User: How does this 86-residue minibinder sit on the probable chemoreceptor glutamine deamidase CheD from Halanaerobium?

Target: MINQQTAEKIIVKMADYAVGEQGLLLATLGLGSCVGIALYDSFRKIGGLIHIMLPENPGQKKIVKYADTGIPFLISELEDMGASKRRMTAKIVGGAGMFKFEGGDPVMQIGRRNVEAVKNILKEENIKIIGEDVGKDYGRSMYFYLDDGKVEVKSFSRDLLII

Starting design: RRRRRRRRRRRRRRRRRRRRRLQLLEDAMDQMEDQMDPMQENIEPTHDDNGGGGDDDTDEIDKPIQQQHFHLERQIFQQVARKASQ

Modelled complex:
């Protein structure tokens, strides 16, 4: 009895983003140590999804690849469409540990560093995180529905999670 | 005077190791992009799709991509860990 509306699906690749309005499903497949961030203005029904791979931009032009330059960029893109940063909320997914660390080197803990960077930047932007499924040791895929801001998270042998 | 030279050498070695590890991670992420982008380009855009597939069809296409991504990332980062320890 589930009434599914047909939605246009856009796949967001690594180090890439997409923005849109009602009628879109934004999806990113294969979040290991990377983090997917969904920003949503529920009043305007405008949102975007970004797939960042590393926490800090070392000065490269591909700003979407990094949390510290990519998240402000996504915010600006959404504001250009008429969204308001003050109304935006965030849902974040990913940041898994991909292997046990030999010697415990913090620089190599990419998943943890990504999650910390994303949370710090969203806090600096005054954007509240209202859903998250981060860390742990398994991969995820993220499905963001712009009609209502729902995020579905799929992982290998786990039931569907809705955040 | 000798203590100051030792501290400078330690600081330079620490900065070089950090730069090397950061570069290894950048290279690893570039490798991830290079190897995964072709796999995802085989997914047909949903421009004309009237949505007749539902969640079940999405799982049959998306799930193998997710599994391959996770496996590949583990392999690449194991190589990074070995290089970083050299």
């Amino acid at each position: 009895m589930i009434n599914q509306q047909t939605a246009e699906k856009i796949i967001v690749k690594m180090a890439d983003y997409a923005v849109g309005e009602q009628g879109l499903l934004l999806a990113t497949l294969g979040l290991g140590s990377c983090v997917g961030i969904a920003l949503y203005d529920s009043f305007r029904k405008i949102g975007g999804l970004i797939h960042i791979m590393l926490p800090e931009n070392p000065g490269q032009k591909k700003i979407v690849k990094y949390a510290d330059t990519g998240i402000p960029f996504l915010i600006s893109e959404l504001e250009d469409m008429g969204a308001s940063k003050r109304r935006m909320t965030a849902k974040i997914v990913g940041g898994a540990g991909m292997f046990k660390f030999e010697g415990g080197d913090p620089v190599m803990q990419i998943g943890r560093r990504n999650v910390e960077a994303v949370k710090n930047i969203l806090k600096e932007e005054n954007i509240k995180i209202i859903g998250e499924d981060v860390g742990k040791d398994y991969g995820r895929s993220m499905y963001f529905y712009l009609d209502d801001g729902k995020v579905e998270v799929k992982s290998f042998s786990r039931d569907l999670l809705i955040i | 005077r000798r203590r100051r030279r030792r501290r400078r050498r330690r600081r330079r070695r620490r900065r070089r190791r950090r730069r090397r590890r950061l570069q290894l991670l950048e290279d690893a992420m570039d490798q991830m992009e290079d190897q995964m982008d072709p796999m995802q380009e085989n997914i047909e855009p949903t421009h004309d799709d009237n949505g007749g597939g539902g969640d079940d069809d999405t799982d049959e296409i998306d799930k193998p991509i997710q599994q391959q991504h996770f496996h590949l990332e583990r392999q690449i980062f194991q190589q990074v860990a070995r290089k970083a320890s050299q």

Advisor: It lies along the target with two helices. The first meets the target's Val107, Met53, Lys65 and Met14; the second runs from its Lys154 past Ser33 to Met98 and Phe99. All structures and binding outcomes here are computed, and none are measured.

User: In R18K+L25Y+D62N, binder Arg18 touches target Val107, binder Leu25 touches Val107, Met108 and Ile110, and binder Asp62 pairs with Lys9. True or false: this mutant and the starting design bind about equally?

Advisor: False; predicted binding is far worse. Binder Tyr25 keeps the same neighbours, but Lys18 loses contact and Asn62 gives up the salt bridge. Lost charge or added bulk could be responsible.

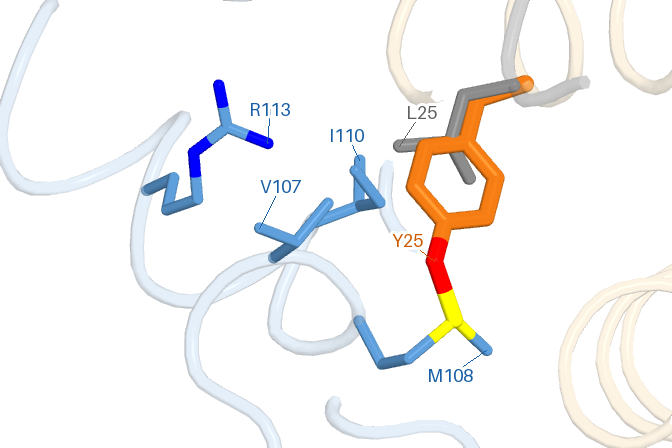
L25Y beside target Val107, Met108 and Ile110, with the old side chain gray, the new one orange and target residues blue. Each close-up shows one of several predicted models, with close polar atoms joined by dashes; some don't hold up in repeat predictions, and the text doesn't count them.

User: Would you keep E33Q+F70R+V80I? Binder Glu33 pairs with target Lys62 and Lys65, while Phe70 contacts the target's Met98, Tyr138 and Gly139, and Val80 its Met108.

Advisor: Drop it; modelled binding suffers. Binder Gln33 trades salt bridges for hydrogen bonds, Ile80 holds its contact, and Arg70 retains only target Met98. That surface may prefer a ring to a charge.

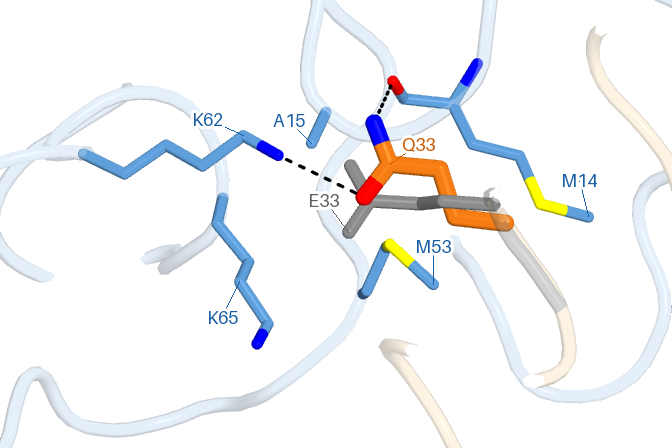
E33Q near target Met53, Lys62 and Lys65.

User: What's E33K+E41D+E73A likely to do? Binder Glu33 pairs with those lysines, Glu41 with target Lys13, and Glu73 hydrogen-bonds to target Ser33.

Advisor: Likely diminish binding greatly. Binder Asp41 keeps its salt bridge, but Ala73 loses the hydrogen bonds and Lys33 brings positive charge near the target's lysines. Either could hurt.

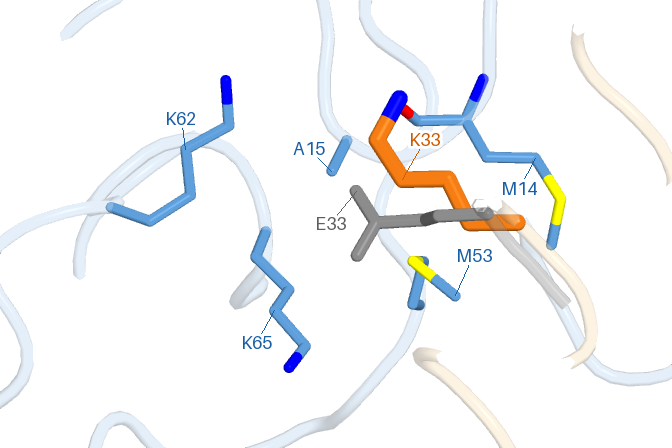
E33K near target Met14, Lys62 and Lys65.

User: M32Q+I65R+F70M replaces the binder's contacts with target Met14, Leu29 and Met98, respectively. Does it bind about as well as the start?

Advisor: No, it is predicted to be far worse. No reliable bound arrangement emerges, so contacts can't explain it, though changing three hydrophobic side chains together may cost too much.

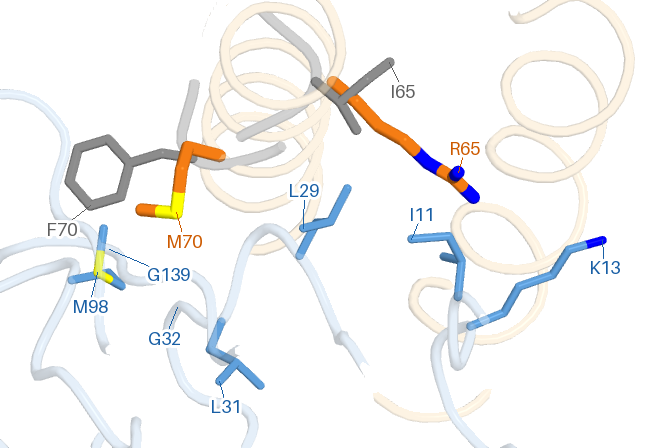
F70M and I65R with target Leu29, Met98 and Gly139.

User: Keep or drop R21P+A81V+A84S? Binder Arg21 pairs with target Asp105, Ala81 touches target Phe99, and Ala84 grazes target Met108.

Advisor: Drop it; computed binding falls sharply. Binder Pro21 now meets target Val107, Val81 meets target Phe101, and Ser84 changes little. Proline removes the salt bridge and probably disturbs the helix.

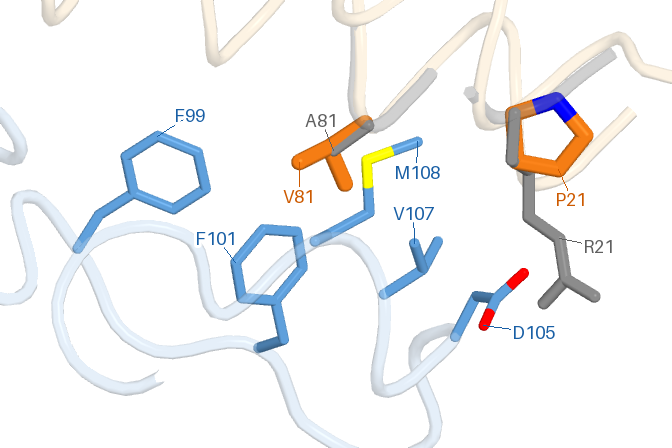
R21P and A81V near target Phe99, Phe101 and Asp105.

User: What should E41Y+Q66S+E73A do? Binder Glu41 pairs with target Lys13, Gln66 hydrogen-bonds to target Gly139, Ser141 and Lys154, and Glu73 to target Ser33.

Advisor: It should weaken binding greatly. The binder shifts, its Tyr41 hydrogen-bonds to target Lys13, and its Ser66 hardly reaches the target. Binder Ala73 again loses the Ser33 bonds, a plausible shared cause.

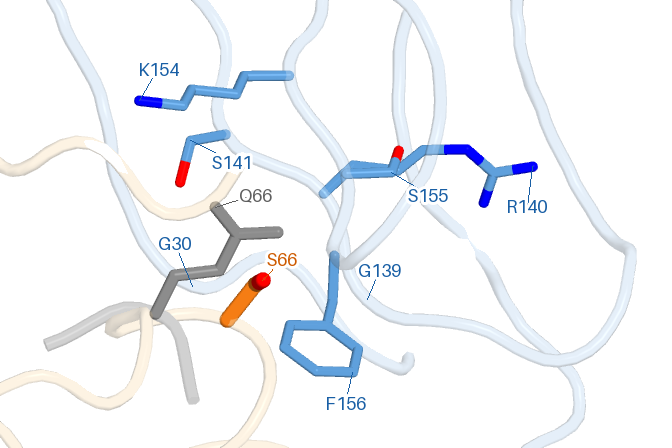
Q66S near target Gly139, Ser141 and Lys154.

User: In E26Q+Q66A+A81R, binder Glu26 engages target Lys65 and Tyr66, Gln66 has those hydrogen bonds, and Ala81 touches target Phe99. True or false: binding matches the start?

Advisor: False; predicted binding is better, making this the running best. Binder Gln26 still bonds to target Tyr66, Arg81 lies against target Phe99, and Ala66 meets target Leu29. Binder Phe70 also reaches target Gly32. The second helix may settle better, but no substitution is isolated.

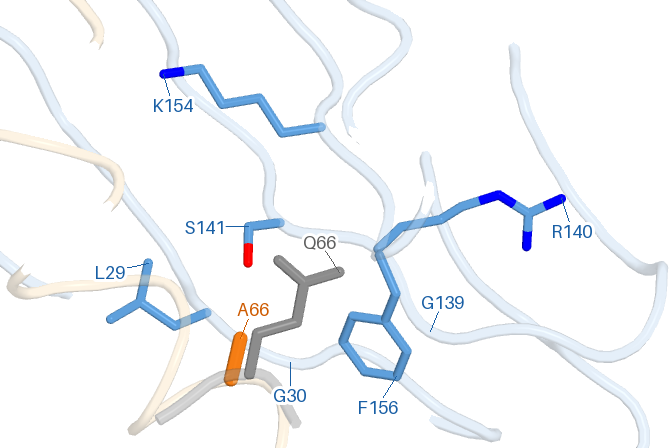
Q66A near target Leu29, Gly139 and Ser141.

User: Would you add L22F+M29F+Q40E to that? Binder Leu22 touches target Val107, Met29 touches target Met53 and Leu54, and Gln40 target Lys13.

Advisor: No; modelled binding suffers. Binder Phe29 adds target Ile110 and Glu40 stays by Lys13, but Phe22 only brushes Val107. The rigid rings may fit less well.

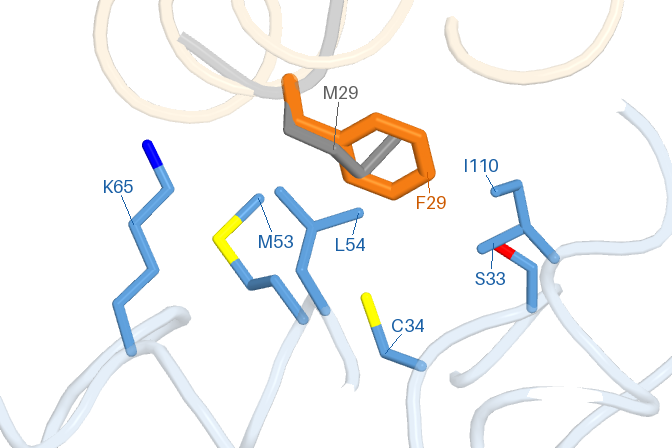
M29F beside target Met53, Leu54 and Ile110.

User: What's the likely effect of L22V+Q26E+E33Y? Binder Leu22 touches target Val107, Gln26 bonds to target Tyr66, and Glu33 pairs with target Lys62 and Lys65.

Advisor: Likely a large loss. The binder shifts: Val22 and Glu26 reach target Arg113, and Tyr33 rests on target Met53, Leu54 and Lys65. Binder Met29 loses Met53, so the tyrosine may be crowding the first helix out of place.

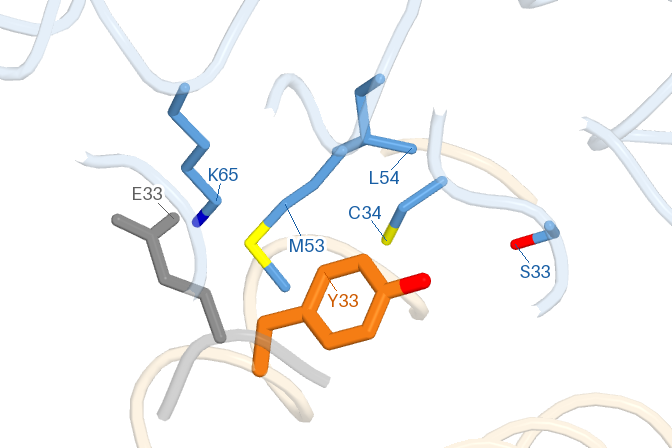
E33Y near target Met53, Leu54 and Lys65, with the old binder laid onto the new pose.

User: E33I+D59Q+K63Q replaces binder Glu33, with its lysine partners, Asp59, paired with target Lys154, and Lys63, grazing target Phe156. Do this mutant and the running best bind about equally?

Advisor: Yes, in the predictions. Binder Ile33 touches target Met53, Gln59 bonds to target Glu152, and Gln63 meets Lys154. New contacts may offset the lost salt bridges. The running best stays.

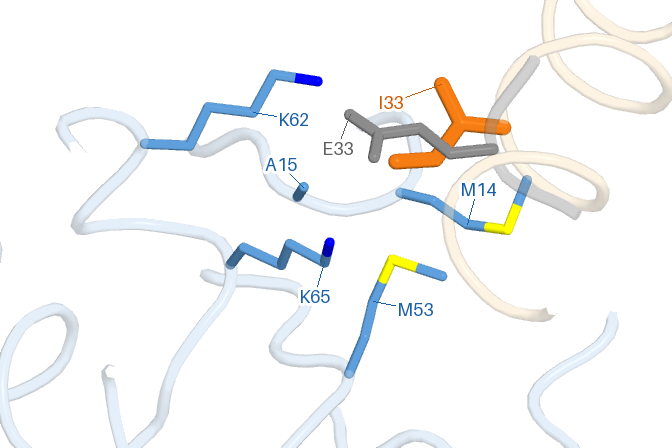
E33I near target Met53, Lys62 and Lys65.

User: Keep or drop E33I+D49V+G51A? Besides binder Glu33, it changes the binder's loop residues Asp49 and Gly51, which make no lasting target contact.

Advisor: Either way; computed binding doesn't shift, so the running best stands. The new loop residues stay free, and binder Ile33 contacts target Met14 and Met53. Hydrophobic contact apparently can replace the salt bridges here.

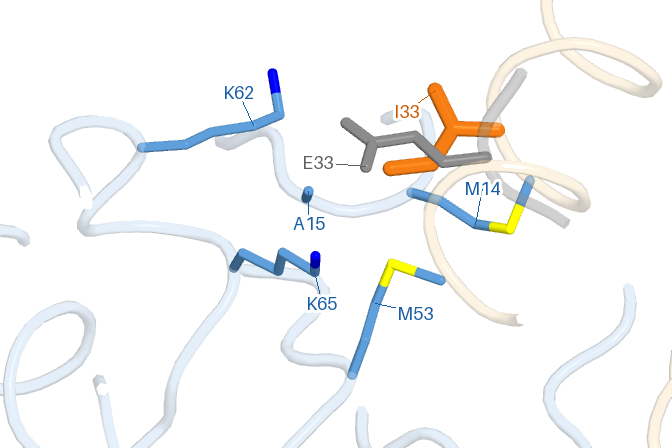
E33I with target Met14, Met53 and Lys65.

User: What might Q40M+D62E+H69A do? Binder Gln40 touches target Lys13, Asp62 engages target Lys9, Leu29 and Tyr143, and His69 contacts target Met14 and Gly30.

Advisor: It is expected to enhance binding, and becomes the running best. Binder Met40 adds target Leu29, Glu62 keeps its partners, and Ala69 largely withdraws. Binder Ile43 also gains target Ile11. Extra hydrophobic contact may help, though the credit can't be divided.

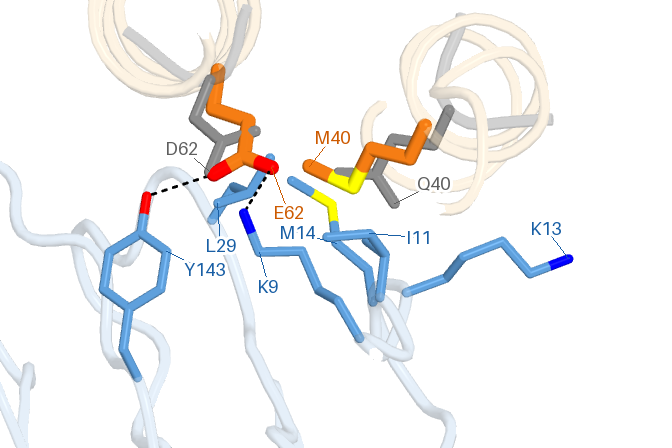
D62E and Q40M near target Lys9, Lys13, Leu29 and Tyr143.

User: In R17Y+D55P+F77L, binder Arg17 and Asp55 graze target Asp105 and Lys154, while Phe77 contacts target Met98, Phe99 and Ile110. True or false: it binds like the running best?

Advisor: True, as modelled, and it isn't carried forward. Binder Tyr17 stays peripheral, Pro55 loses contact, and Leu77 keeps the same partners, suggesting that this spot doesn't require a ring.

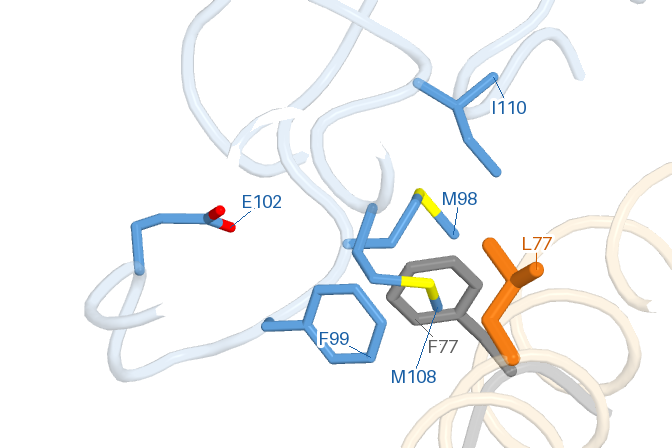
F77L beside target Met98, Phe99 and Ile110.

User: Is L25Q+M36F+M40E worth keeping? Binder Leu25 touches target Val107, Met108 and Ile110, Met36 touches target Met14, and Met40 target Lys13 and Leu29.

Advisor: Drop it; predicted binding suffers. The binder shifts, Phe36 adds target Gly30, and Glu40 disengages. Binder Gln25 gains hydrogen bonds but loses target Met108, probably a poor trade on a hydrophobic patch.

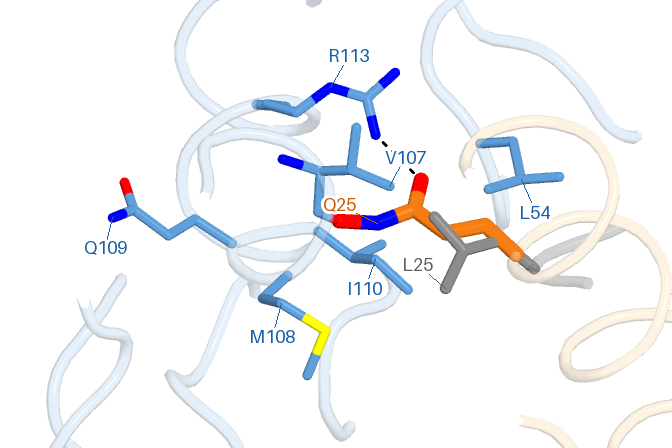
L25Q near target Val107, Met108, Ile110 and Arg113.

User: And L25Q+M36F+M39I? It changes the same binder Leu25 and Met36, plus Met39, which has no stable target contact.

Advisor: It likely diminishes binding. Binder Ile39 stays free and Phe36 touches target Met14, while Gln25 bonds to target Arg113 but loses Val107 and Met108. With binder Met40 intact, suspicion falls on L25Q or M36F.

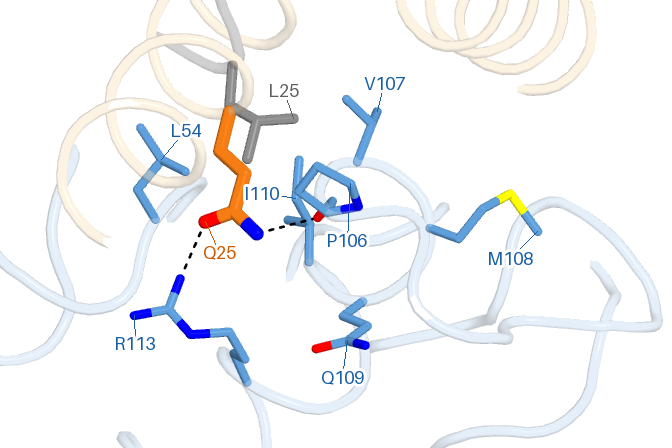
L25Q with target Val107, Ile110 and Arg113.

User: In D37L+F70Y+F77P, binder Asp37 grazes target Lys13, Phe70 spans target Met98, Tyr138 and Phe156, and Phe77 touches target Met98, Phe99 and Ile110. Does it equal the running best?

Advisor: No; computed binding is worse. Binder Leu37 meets Lys13, and Tyr70 bonds to the backbone of target Asp137 but loses Phe156. Binder Pro77 loses Met98 and Ile110 and may kink the helix.

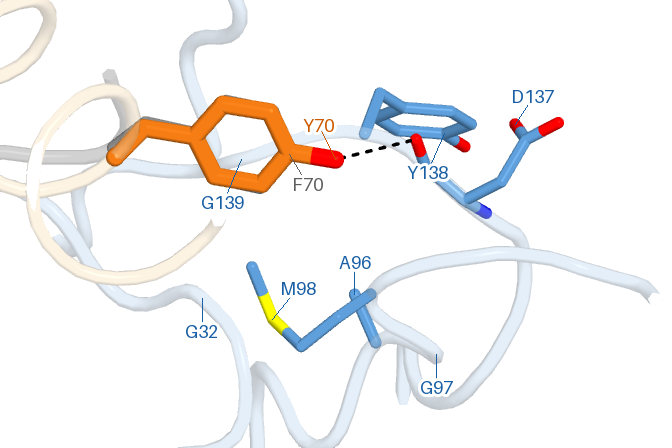
F70Y near target Met98, Asp137 and Tyr138.

User: Would you keep R21Y+Q26Y+G53W? Binder Arg21 pairs with target Asp105, Gln26 bonds to target Tyr66, and Gly53's backbone to target Glu152.

Advisor: Drop it; modelled binding suffers. Binder Tyr26 gains target Leu54, Pro58 and a bond to the Glu56 backbone, but Tyr21 loses the salt bridge and Trp53 disengages. Those losses may outweigh the gains.

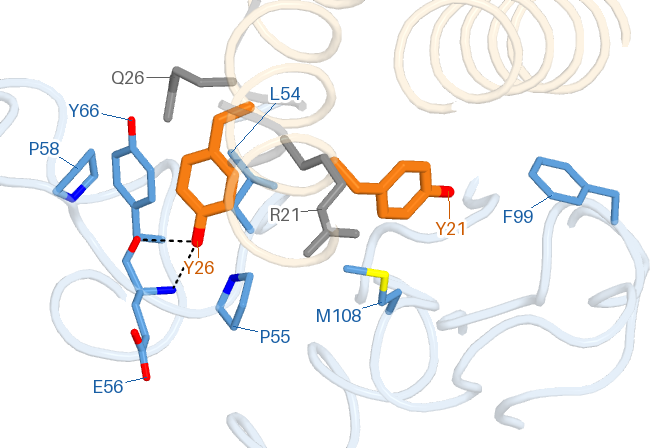
Q26Y and R21Y near target Leu54, Tyr66 and Met108.

User: Which design is best overall, and what does this target want?

Advisor: The best predicted binder is the starting design with E26Q+Q40M+D62E+Q66A+H69A+A81R.

Final design: RRRRRRRRRRRRRRRRRRRRRLQLLQDAMDQMEDQMDPMMENIEPTHDDNGGGGDDDTDEIEKPIAQQAFHLERQIFQQVRRKASQ

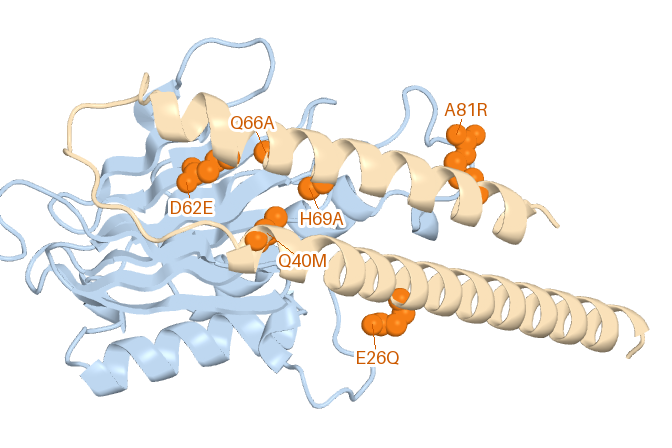
The final complex, with the target pale blue, the binder pale orange and side chains that differ from the start as orange spheres.

Because substitutions come in groups, single-position preferences are inferences. The predictions favor a hydrophobic core: binder Leu25 against target Val107, Met108 and Ile110, Met29 against target Met53 and Leu54, Phe70 against target Met98 and Tyr138, and phenylalanine or leucine at binder position 77 against target Phe99.

Around it, they favor binder Glu73 bonding to target Ser33, an acid at binder position 62 for target Lys9, and binder Arg21 for target Asp105. Binder position 33 accepts glutamate or isoleucine, alanine serves at 66 and 69, and methionine at 40 reaches target Leu29.

They argue against prolines in the helices, polar replacements in the core, lysine or tyrosine at binder position 33, and bulky rings added along the first helix's binding face.